Q: What is the starting design, and how does it sit?

A: It is an antibody Fv against a CHC2 zinc finger domain-containing protein from Pseudonocardiaceae.

Target: MAPPPPGSPESRDIVDLVGRYTSLVPAGPGAWRGTCPVCGSSAFRVRLFYGTFHCFGCGVAGDGDAFLAAVGLCS

Starting design: VH: DVQLVESGGGLVQPGGSRKLSCAASGFTFSNYDMHWVRQAPEMGLEWVAYISSLGQVTYYGDTVKGRFTISRDNPKNTLFLQMTSLRSEDTAMYYCARDGDSAGPHEYGMDYWGQGTSVTVSS VL: NIMLTQSPSSLAVSAGERVTMSCKSTQSLLYEKYKINFLAWYQQKPGQSPKLLIYWASTRESGVPDRFTGSGSGTDFTLTINSVQPEDLAVYYCHQDLYEPTFGGGTKLEIK

The predicted pose of the binder on its target:
């Protein structure tokens, strides 16, 4: 079974992934905001197509794999 | 004032290399994802590359994958595009653009663009 | 990649007239979870870099005059200029970034 095409919401929905750990609200055409599940900062954003997150409070950032690693260390 | 200033363009032979720079000022550069977009003479716009605010994630358009590398030096407020294996179809005005979607609740699309730097690939 | 097809490719109108231009996408640009269309419109005046006019299909960027109106959803989108001014001479591009980013081919607006 072939994977979904690159850029598909189904194949790279980091908003769903991060949303399992913190509530997200839309904050622009391609971005979401929430509370950082690592440090609790409200300066936390997620980008849909590019599949990235960035916390300006604690500096953790990266793709979905980096996010899972970061929250796993805090569990 | 937000400003983006591209440089490094010029005439290059096919197969050659060129590194473009984009100097940013008037905003906190490290908070923003960035793009390169190009426009061939008398043609439309083509998205070229994306880099996340800390440089951890990059994406490239299909026409440039494997030949172009986007990078950034956040302490120096500078965005780069390293181009290699240049072809005549790479001839274009190259713009850097700030991704307004990346940092604030009212930031939208590619909201600020530089004036562009011209790259001509000709034998 | 998603193709954005703009029509017409060019048009010329007199100042004060209403102008409508189309952008059609090969796939839906509606992100269903939040009901947001990831479609933007850019204006490029002669000799200038592009400027964002509309995002989310219909939301005007700050400083954009009320005469610019974006509409549509899914695959069919429209930019309307209700009373064209001489300074609106430009090429207008639609853009999407729900998928790998792409631009439409542009609609050139000339003022007679």
């Amino acid at each position: 079974m072939a994977p979904p095409p690159p850029g598909s919401p189904e194949s790279r929905d980091i908003v769903d992934l991060v949303g399992r750990y913190t509530s997200l609200v839309p904050a622009g055409p391609g971005a979401w905001r929430g509370t950082c599940p690592v440090c609790g900062s409200s300066a936390f954003r997620v980008r849909l197509f590019y599949g990235t997150f960035h916390c300006f409070g604690c500096g953790v950032a990266g793709d979905g794999d980096a996010f899972l690693a970061a929250v796993g260390l805090c569990s | 004032d937000v400003q983006l200033v591209e440089s490094g363009g010029g005439l290059v032979q096919p197969g050659g290399s060129r590194k473009l720079s984009c100097a940013a000022s008037g905003f906190t550069f490290s908070n923003y994802d960035m793009h390169w977009v190009r426009q061939a003479p008398e043609m439309g716009l083509e998205w070229v590359a994306y880099i996340s605010s800390l440089g951890q994630v990059t994406y490239y358009g299909d026409t440039v994958k494997g030949r172009f590398t986007i990078s950034r030096d956040n302490p120096k407020n500078t965005l780069f595009l390293q181009m290699t294996s240049l072809r005549s179809e790479d001839t274009a005005m190259y713009y850097c653009a700030r991704d307004g979607d990346s940092a604030g609740p009212h930031e939208y699309g590619m909201d600020y663009w530089g004036q562009g730097t011209s790259v001509t690939v000709s034998s | 990649n998603i193709m954005l097809t703009q029509s017409p490719s060019s048009l010329a109108v007199s100042a004060g007239e209403r102008v409508t231009m189309s952008c059609k996408s090969t796939q839906s640009l509606l992100y269903e979870k939040y009901k947001i269309n990831f479609l933007a419109w850019y204006q490029q005046k002669p000799g200038q870099s592009p400027k964002l006019l509309i995002y989310w299909a219909s939301t005007r960027e700050s400083g954009v005059p009320d005469r610019f109106t974006g509409s549509g959803s899914g695959t069919d989108f429209t930019l309307t200029i209700n009373s064209v001014q001489p300074e609106d001479l430009a090429v207008y591009y639609c853009h999407q970034d729900l998928y790998e980013p792409t631009f439409g081919g542009g609609t050139k607006l000339e003022i007679k």

Any effect on binding is estimated from modeled structures, with no experimental test. Numbering is sequential along each chain. HC and LC mark the antibody's heavy and light chain residues; unmarked residues are the target's.

HC Asp33, HC Asp99 and HC Asp101 form salt bridges with Arg47, and HC Asp33 also reaches Arg45. CDR-H2 lies against Tyr50, His54 and Ala61, CDR-L1 covers Pro26, Trp32 and Leu48, and CDR-L3 meets Phe49. Each trial is compared with the reference, the best design so far.

Q: What do HC N31D and LC W56I do?

A: They are predicted to be harmless, and the reference stays. HC Asp31 in CDR-H1 rests on Phe56 as asparagine did. In CDR-L2, LC Trp56 lay against Gly28, whereas the smaller isoleucine only grazes Pro29.

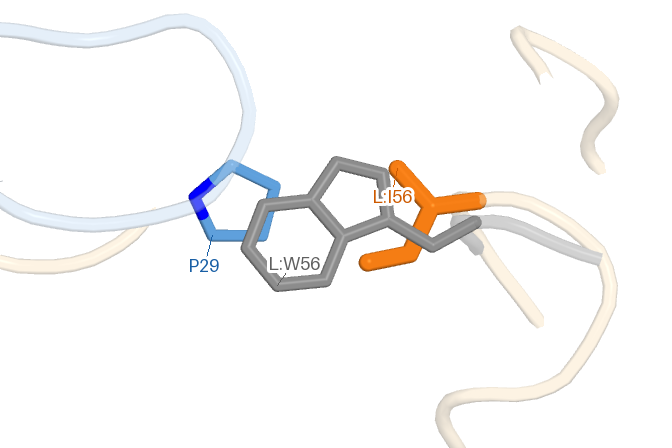
LC W56I near Pro29, with the old binder overlaid on the new pose: old side chain gray, new orange, target residues blue. In every panel, a dashed line is a polar contact in that particular model; only those that persist from model to model count as bonds in the text.

Q: And HC S102A with HC G109A, in CDR-H3?

A: The score is essentially unchanged, so neither is kept. The backbone hydrogen bond from HC Ser102 to Arg45 disappears, suggesting it is dispensable, while HC Ala109 skims Pro29 as glycine did.

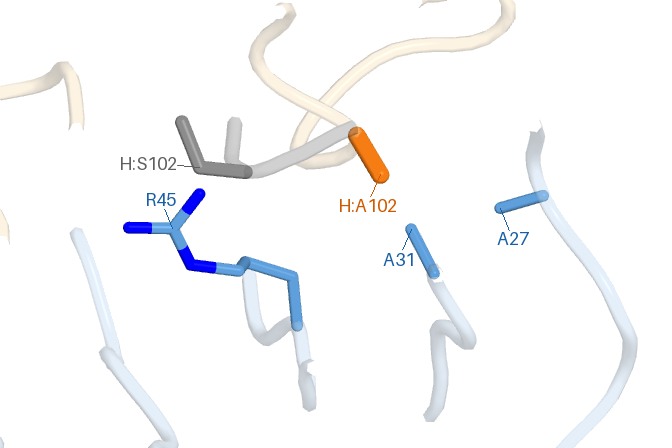
HC S102A near Ala27, Ala31 and Arg45, with the old binder overlaid.

Q: What about HC S102G with HC A103V?

A: This pair is superior by the score and becomes the reference. HC Gly102 gives up the bond to Arg45. HC Ala103 hardly reached Arg33, but valine packs against Arg45 and Phe56. The larger hydrophobic group may fill space while glycine lets the loop adjust, though their contributions cannot be separated.

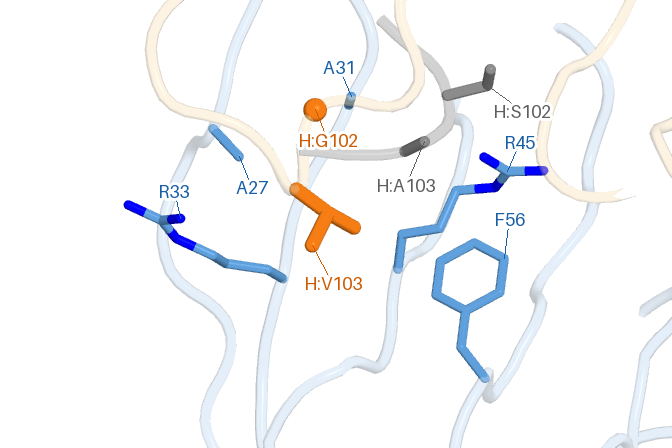
HC A103V and HC S102G near Arg33, Arg45 and Phe56, with the old binder overlaid.

Q: How do HC H35F and HC S53E fare?

A: They are predicted to be very harmful, leaving no reliable pose. In the reference, HC His35 in CDR-H1 touches Tyr50, and HC Ser53 in CDR-H2 hydrogen-bonds to Arg45 and His54. Either larger replacement might crowd its site.

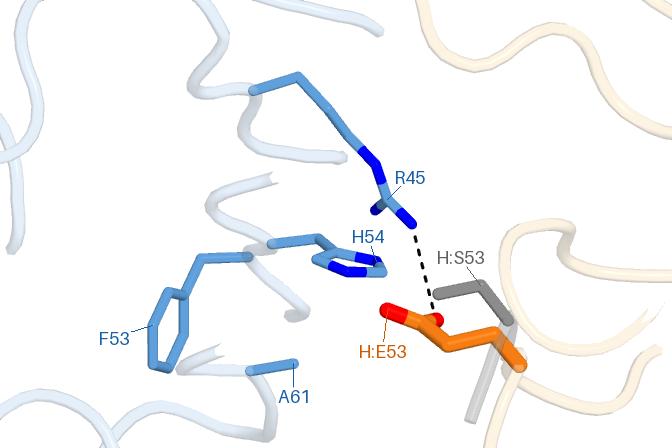
HC S53E with Arg45, His54 and Ala61.

Q: Next, HC V103E and LC Y34F?

A: The design is far inferior by the score, and its placement is uncertain. HC Val103 packed on Arg45 and Phe56, and LC Tyr34 in CDR-L1 on Pro26 and Trp32. Putting a charge beside Phe56 may be costly, but the lost tyrosine hydroxyl could also matter.

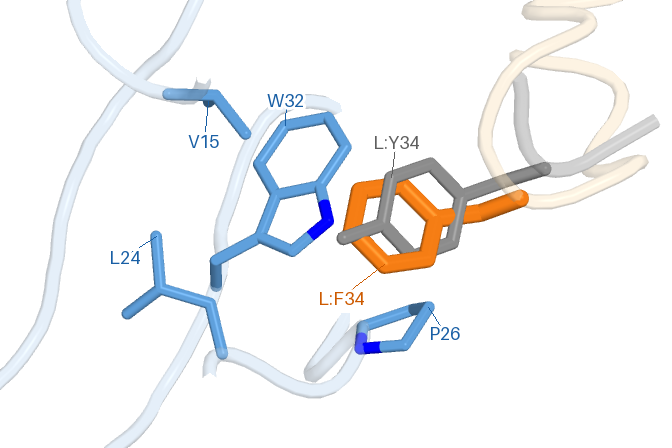
LC Y34F with Val15, Pro26 and Trp32.

Q: What comes of LC Y31W with LC E100I?

A: Severe harm is predicted, with no dependable binding arrangement. LC Tyr31 in CDR-L1 hydrogen-bonded to Asp13 and nestled against Trp32 and Leu48, while LC Glu100 in CDR-L3 touched Phe49. Tryptophan is bulkier and lacks the hydroxyl, a possible but unisolated cause.

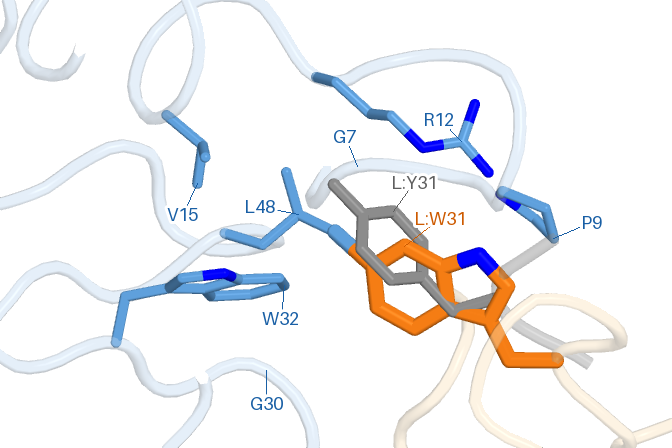
LC Y31W with Val15, Trp32 and Leu48.

Q: And HC Y108W with LC L98F?

A: By the score, this is inferior. HC Trp108 in CDR-H3 keeps tyrosine's contacts with Ala27, Gly28 and Pro29. In CDR-L3, LC Phe98 trades leucine's Pro6 contact for Leu48 and a backbone hydrogen bond to Arg12. HC Ser53 loses its bond to Arg45, so the bigger rings may shift the fit.

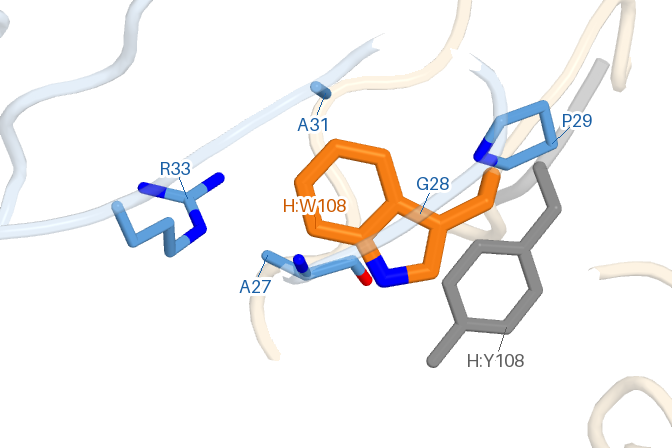
HC Y108W with Ala27, Gly28 and Pro29.

Q: What about HC L54V and HC Y59D, in CDR-H2?

A: The pair is predicted to be strongly harmful, and no pose can be trusted. HC Leu54 covered His54 and Ala61, and HC Tyr59 lay against Phe49 and Tyr50. Shortening one and swapping the other's ring for a charge plausibly removes too much packing.

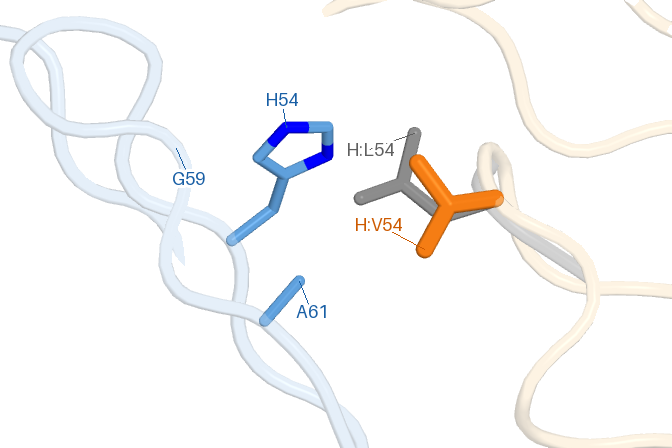
HC L54V with His54, Gly59 and Ala61.

Q: How does HC S53G go with LC Y34G?

A: It is markedly inferior by the score, without a convincing pose. Glycine offers neither the hydroxyl that HC Ser53 presented to Arg45 and His54 nor the ring that LC Tyr34 set against Pro26 and Trp32. Either loss could be responsible.

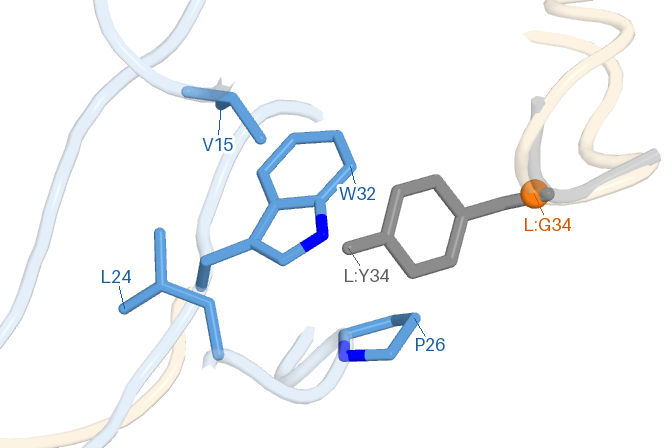
LC Y34G near Pro26 and Trp32, with the variant laid onto the earlier pose.

Q: And HC G109V with LC Y31R?

A: These are predicted to be harmful. HC Val109 packs on Pro29, which glycine only brushed. LC Arg31 still meets Trp32 and Leu48 but loses tyrosine's contacts with Pro6, Gly7 and Asp13, forming no salt bridge despite its charge. HC Ser53 also lets go of Arg45.

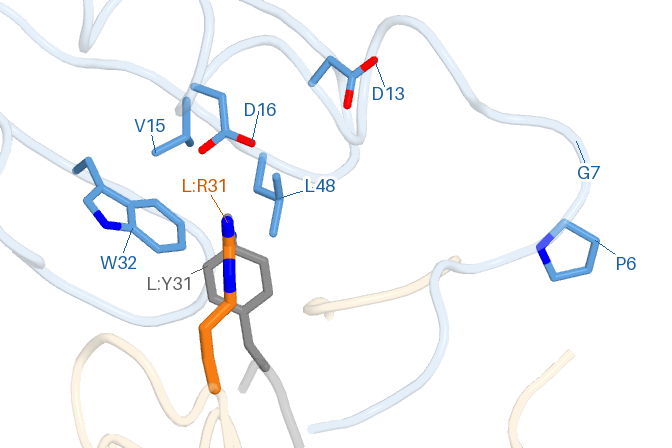
LC Y31R with Asp13, Trp32 and Leu48.

Q: What follows from LC F38E with LC E100P?

A: The result is far superior by the score and becomes the reference. In CDR-L1, LC Glu38 keeps phenylalanine's Pro29 contact, drops Trp32 and Leu48, and hydrogen-bonds to the Gly30 backbone. LC Pro100 touches Phe49 as glutamate did, perhaps stiffening the loop while removing a charge beside the ring. HC Asp101 regains its starting salt bridge with Arg47, and HC Gln56 bonds to the Gly62 backbone. The credit belongs to the pair.

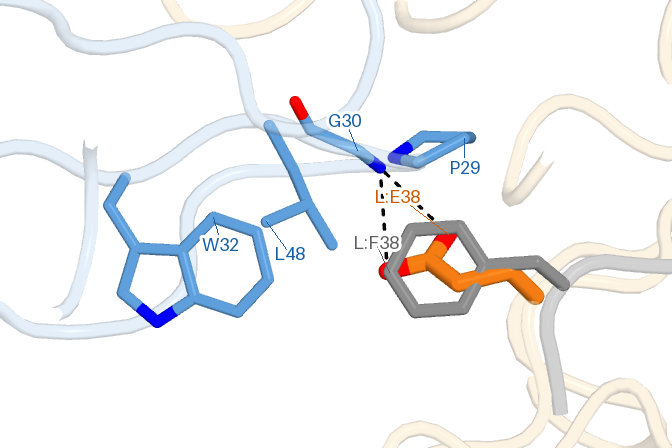
LC F38E with Pro29, Gly30, Trp32 and Leu48.

Q: What about HC L54V with LC D97L?

A: This combination is inferior by the score. HC Val54 retains Ala61 but falls short of His54, and HC Gln56 loses its bonds to the Ala61 and Gly62 backbone. In CDR-L3, LC Asp97 formed a salt bridge with Arg47; leucine cannot, and touches Pro29 instead.

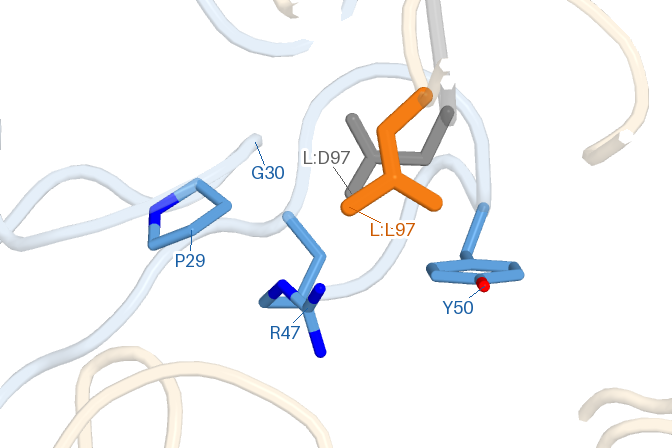
LC D97L with Pro29, Arg47 and Tyr50.

Q: And HC D101Y with HC G109Y?

A: The prediction is that they are very harmful. HC Tyr101 packs more widely and bonds to the backbone of Arg45 and Val46, but forfeits the Arg47 salt bridge. HC Tyr109 finds no lasting contact. The backbone bonds from HC Gly102 to Ala27 and HC Val103 to Arg33 vanish, suggesting that the added bulk displaces CDR-H3.

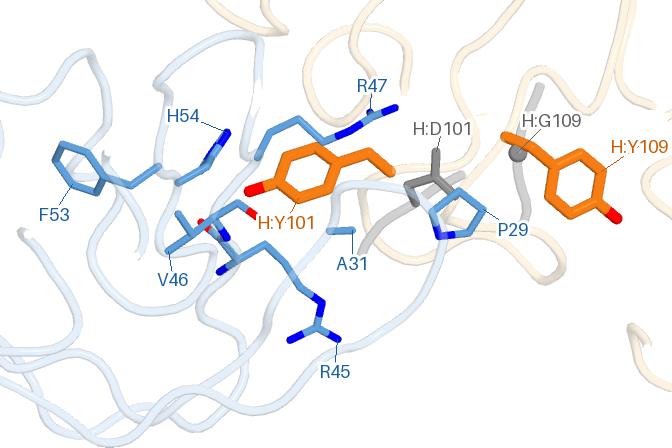
HC D101Y and HC G109Y with Pro29, Arg45, Val46 and Arg47.

Q: How do HC L54I and LC Y55E fare?

A: The score rates them far inferior. Like valine, HC Ile54 keeps Ala61 and misses His54, and HC Gln56 again loses both backbone bonds. Branching near the backbone may fit poorly here. The framework residue LC Glu55 still touches Pro29, but replacing tyrosine's ring with a charge could also contribute.

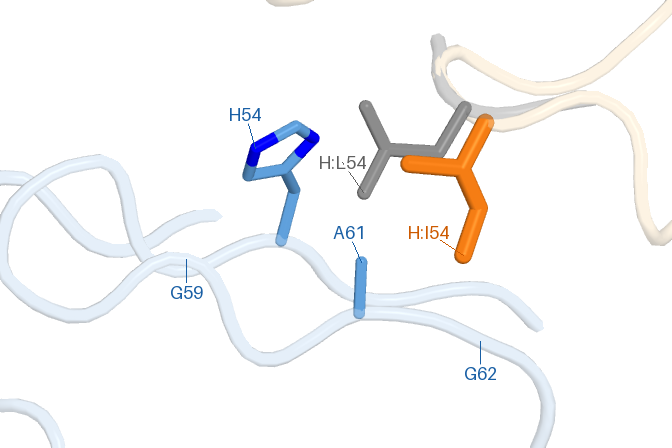
HC L54I with His54, Ala61 and Gly62.

Q: What do HC D99W and HC D101V do in CDR-H3?

A: They are predicted to be highly harmful. Both aspartates paired with Arg47. HC Trp99 merely packs against it, while HC Val101 turns to Phe56 and makes a backbone bond to Arg45. LC Asp97 loses its salt bridge too, so Arg47 probably lacks enough charge compensation.

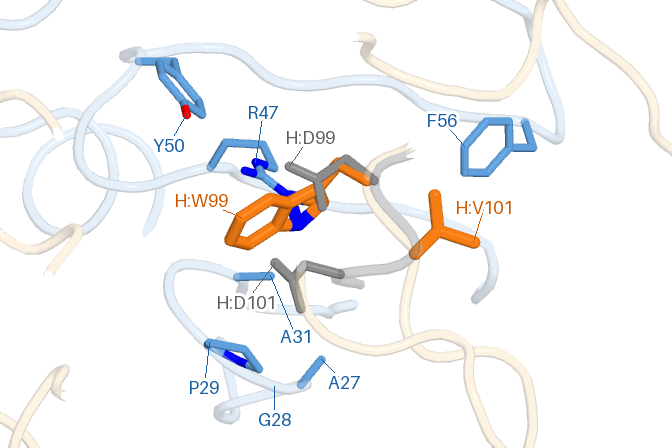
HC D101V and HC D99W with Pro29, Arg47 and Phe56.

Q: Which design is best overall?

A: The one carrying HC S102G, HC A103V, LC F38E and LC E100P. It is far superior to the start by the score, with a confidently predicted interface.

Final design: VH: DVQLVESGGGLVQPGGSRKLSCAASGFTFSNYDMHWVRQAPEMGLEWVAYISSLGQVTYYGDTVKGRFTISRDNPKNTLFLQMTSLRSEDTAMYYCARDGDGVGPHEYGMDYWGQGTSVTVSS VL: NIMLTQSPSSLAVSAGERVTMSCKSTQSLLYEKYKINELAWYQQKPGQSPKLLIYWASTRESGVPDRFTGSGSGTDFTLTINSVQPEDLAVYYCHQDLYPPTFGGGTKLEIK

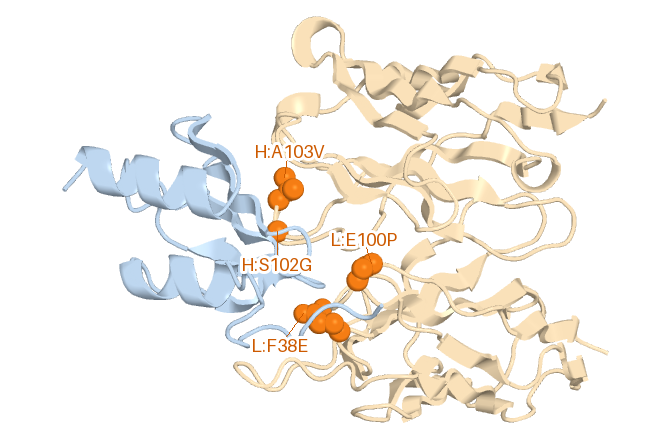
The final complex, with target pale blue, binder pale orange and substituted side chains as orange spheres.

Q: What does this target want from a binder?

A: Substitutions came in pairs, so single-position preferences are inferences. The predictions favor aspartates at HC 33, HC 99, HC 101 and LC 97 around Arg47, with HC Ser53 bonding to Arg45 and His54. They favor HC Leu54 beside His54, and tyrosines at HC 59, LC 31 and LC 34 against the aromatic patches. Glycine and valine suit HC 102 and HC 103, while glutamate at LC 38, bonding to Gly30, works alongside proline at LC 100 against Phe49.

They disfavor replacing Arg47's acidic partners with hydrophobic residues, putting valine or isoleucine at HC 54, and enlarging HC 109 beyond alanine. Extra packing does not appear to repay lost salt bridges and hydrogen bonds.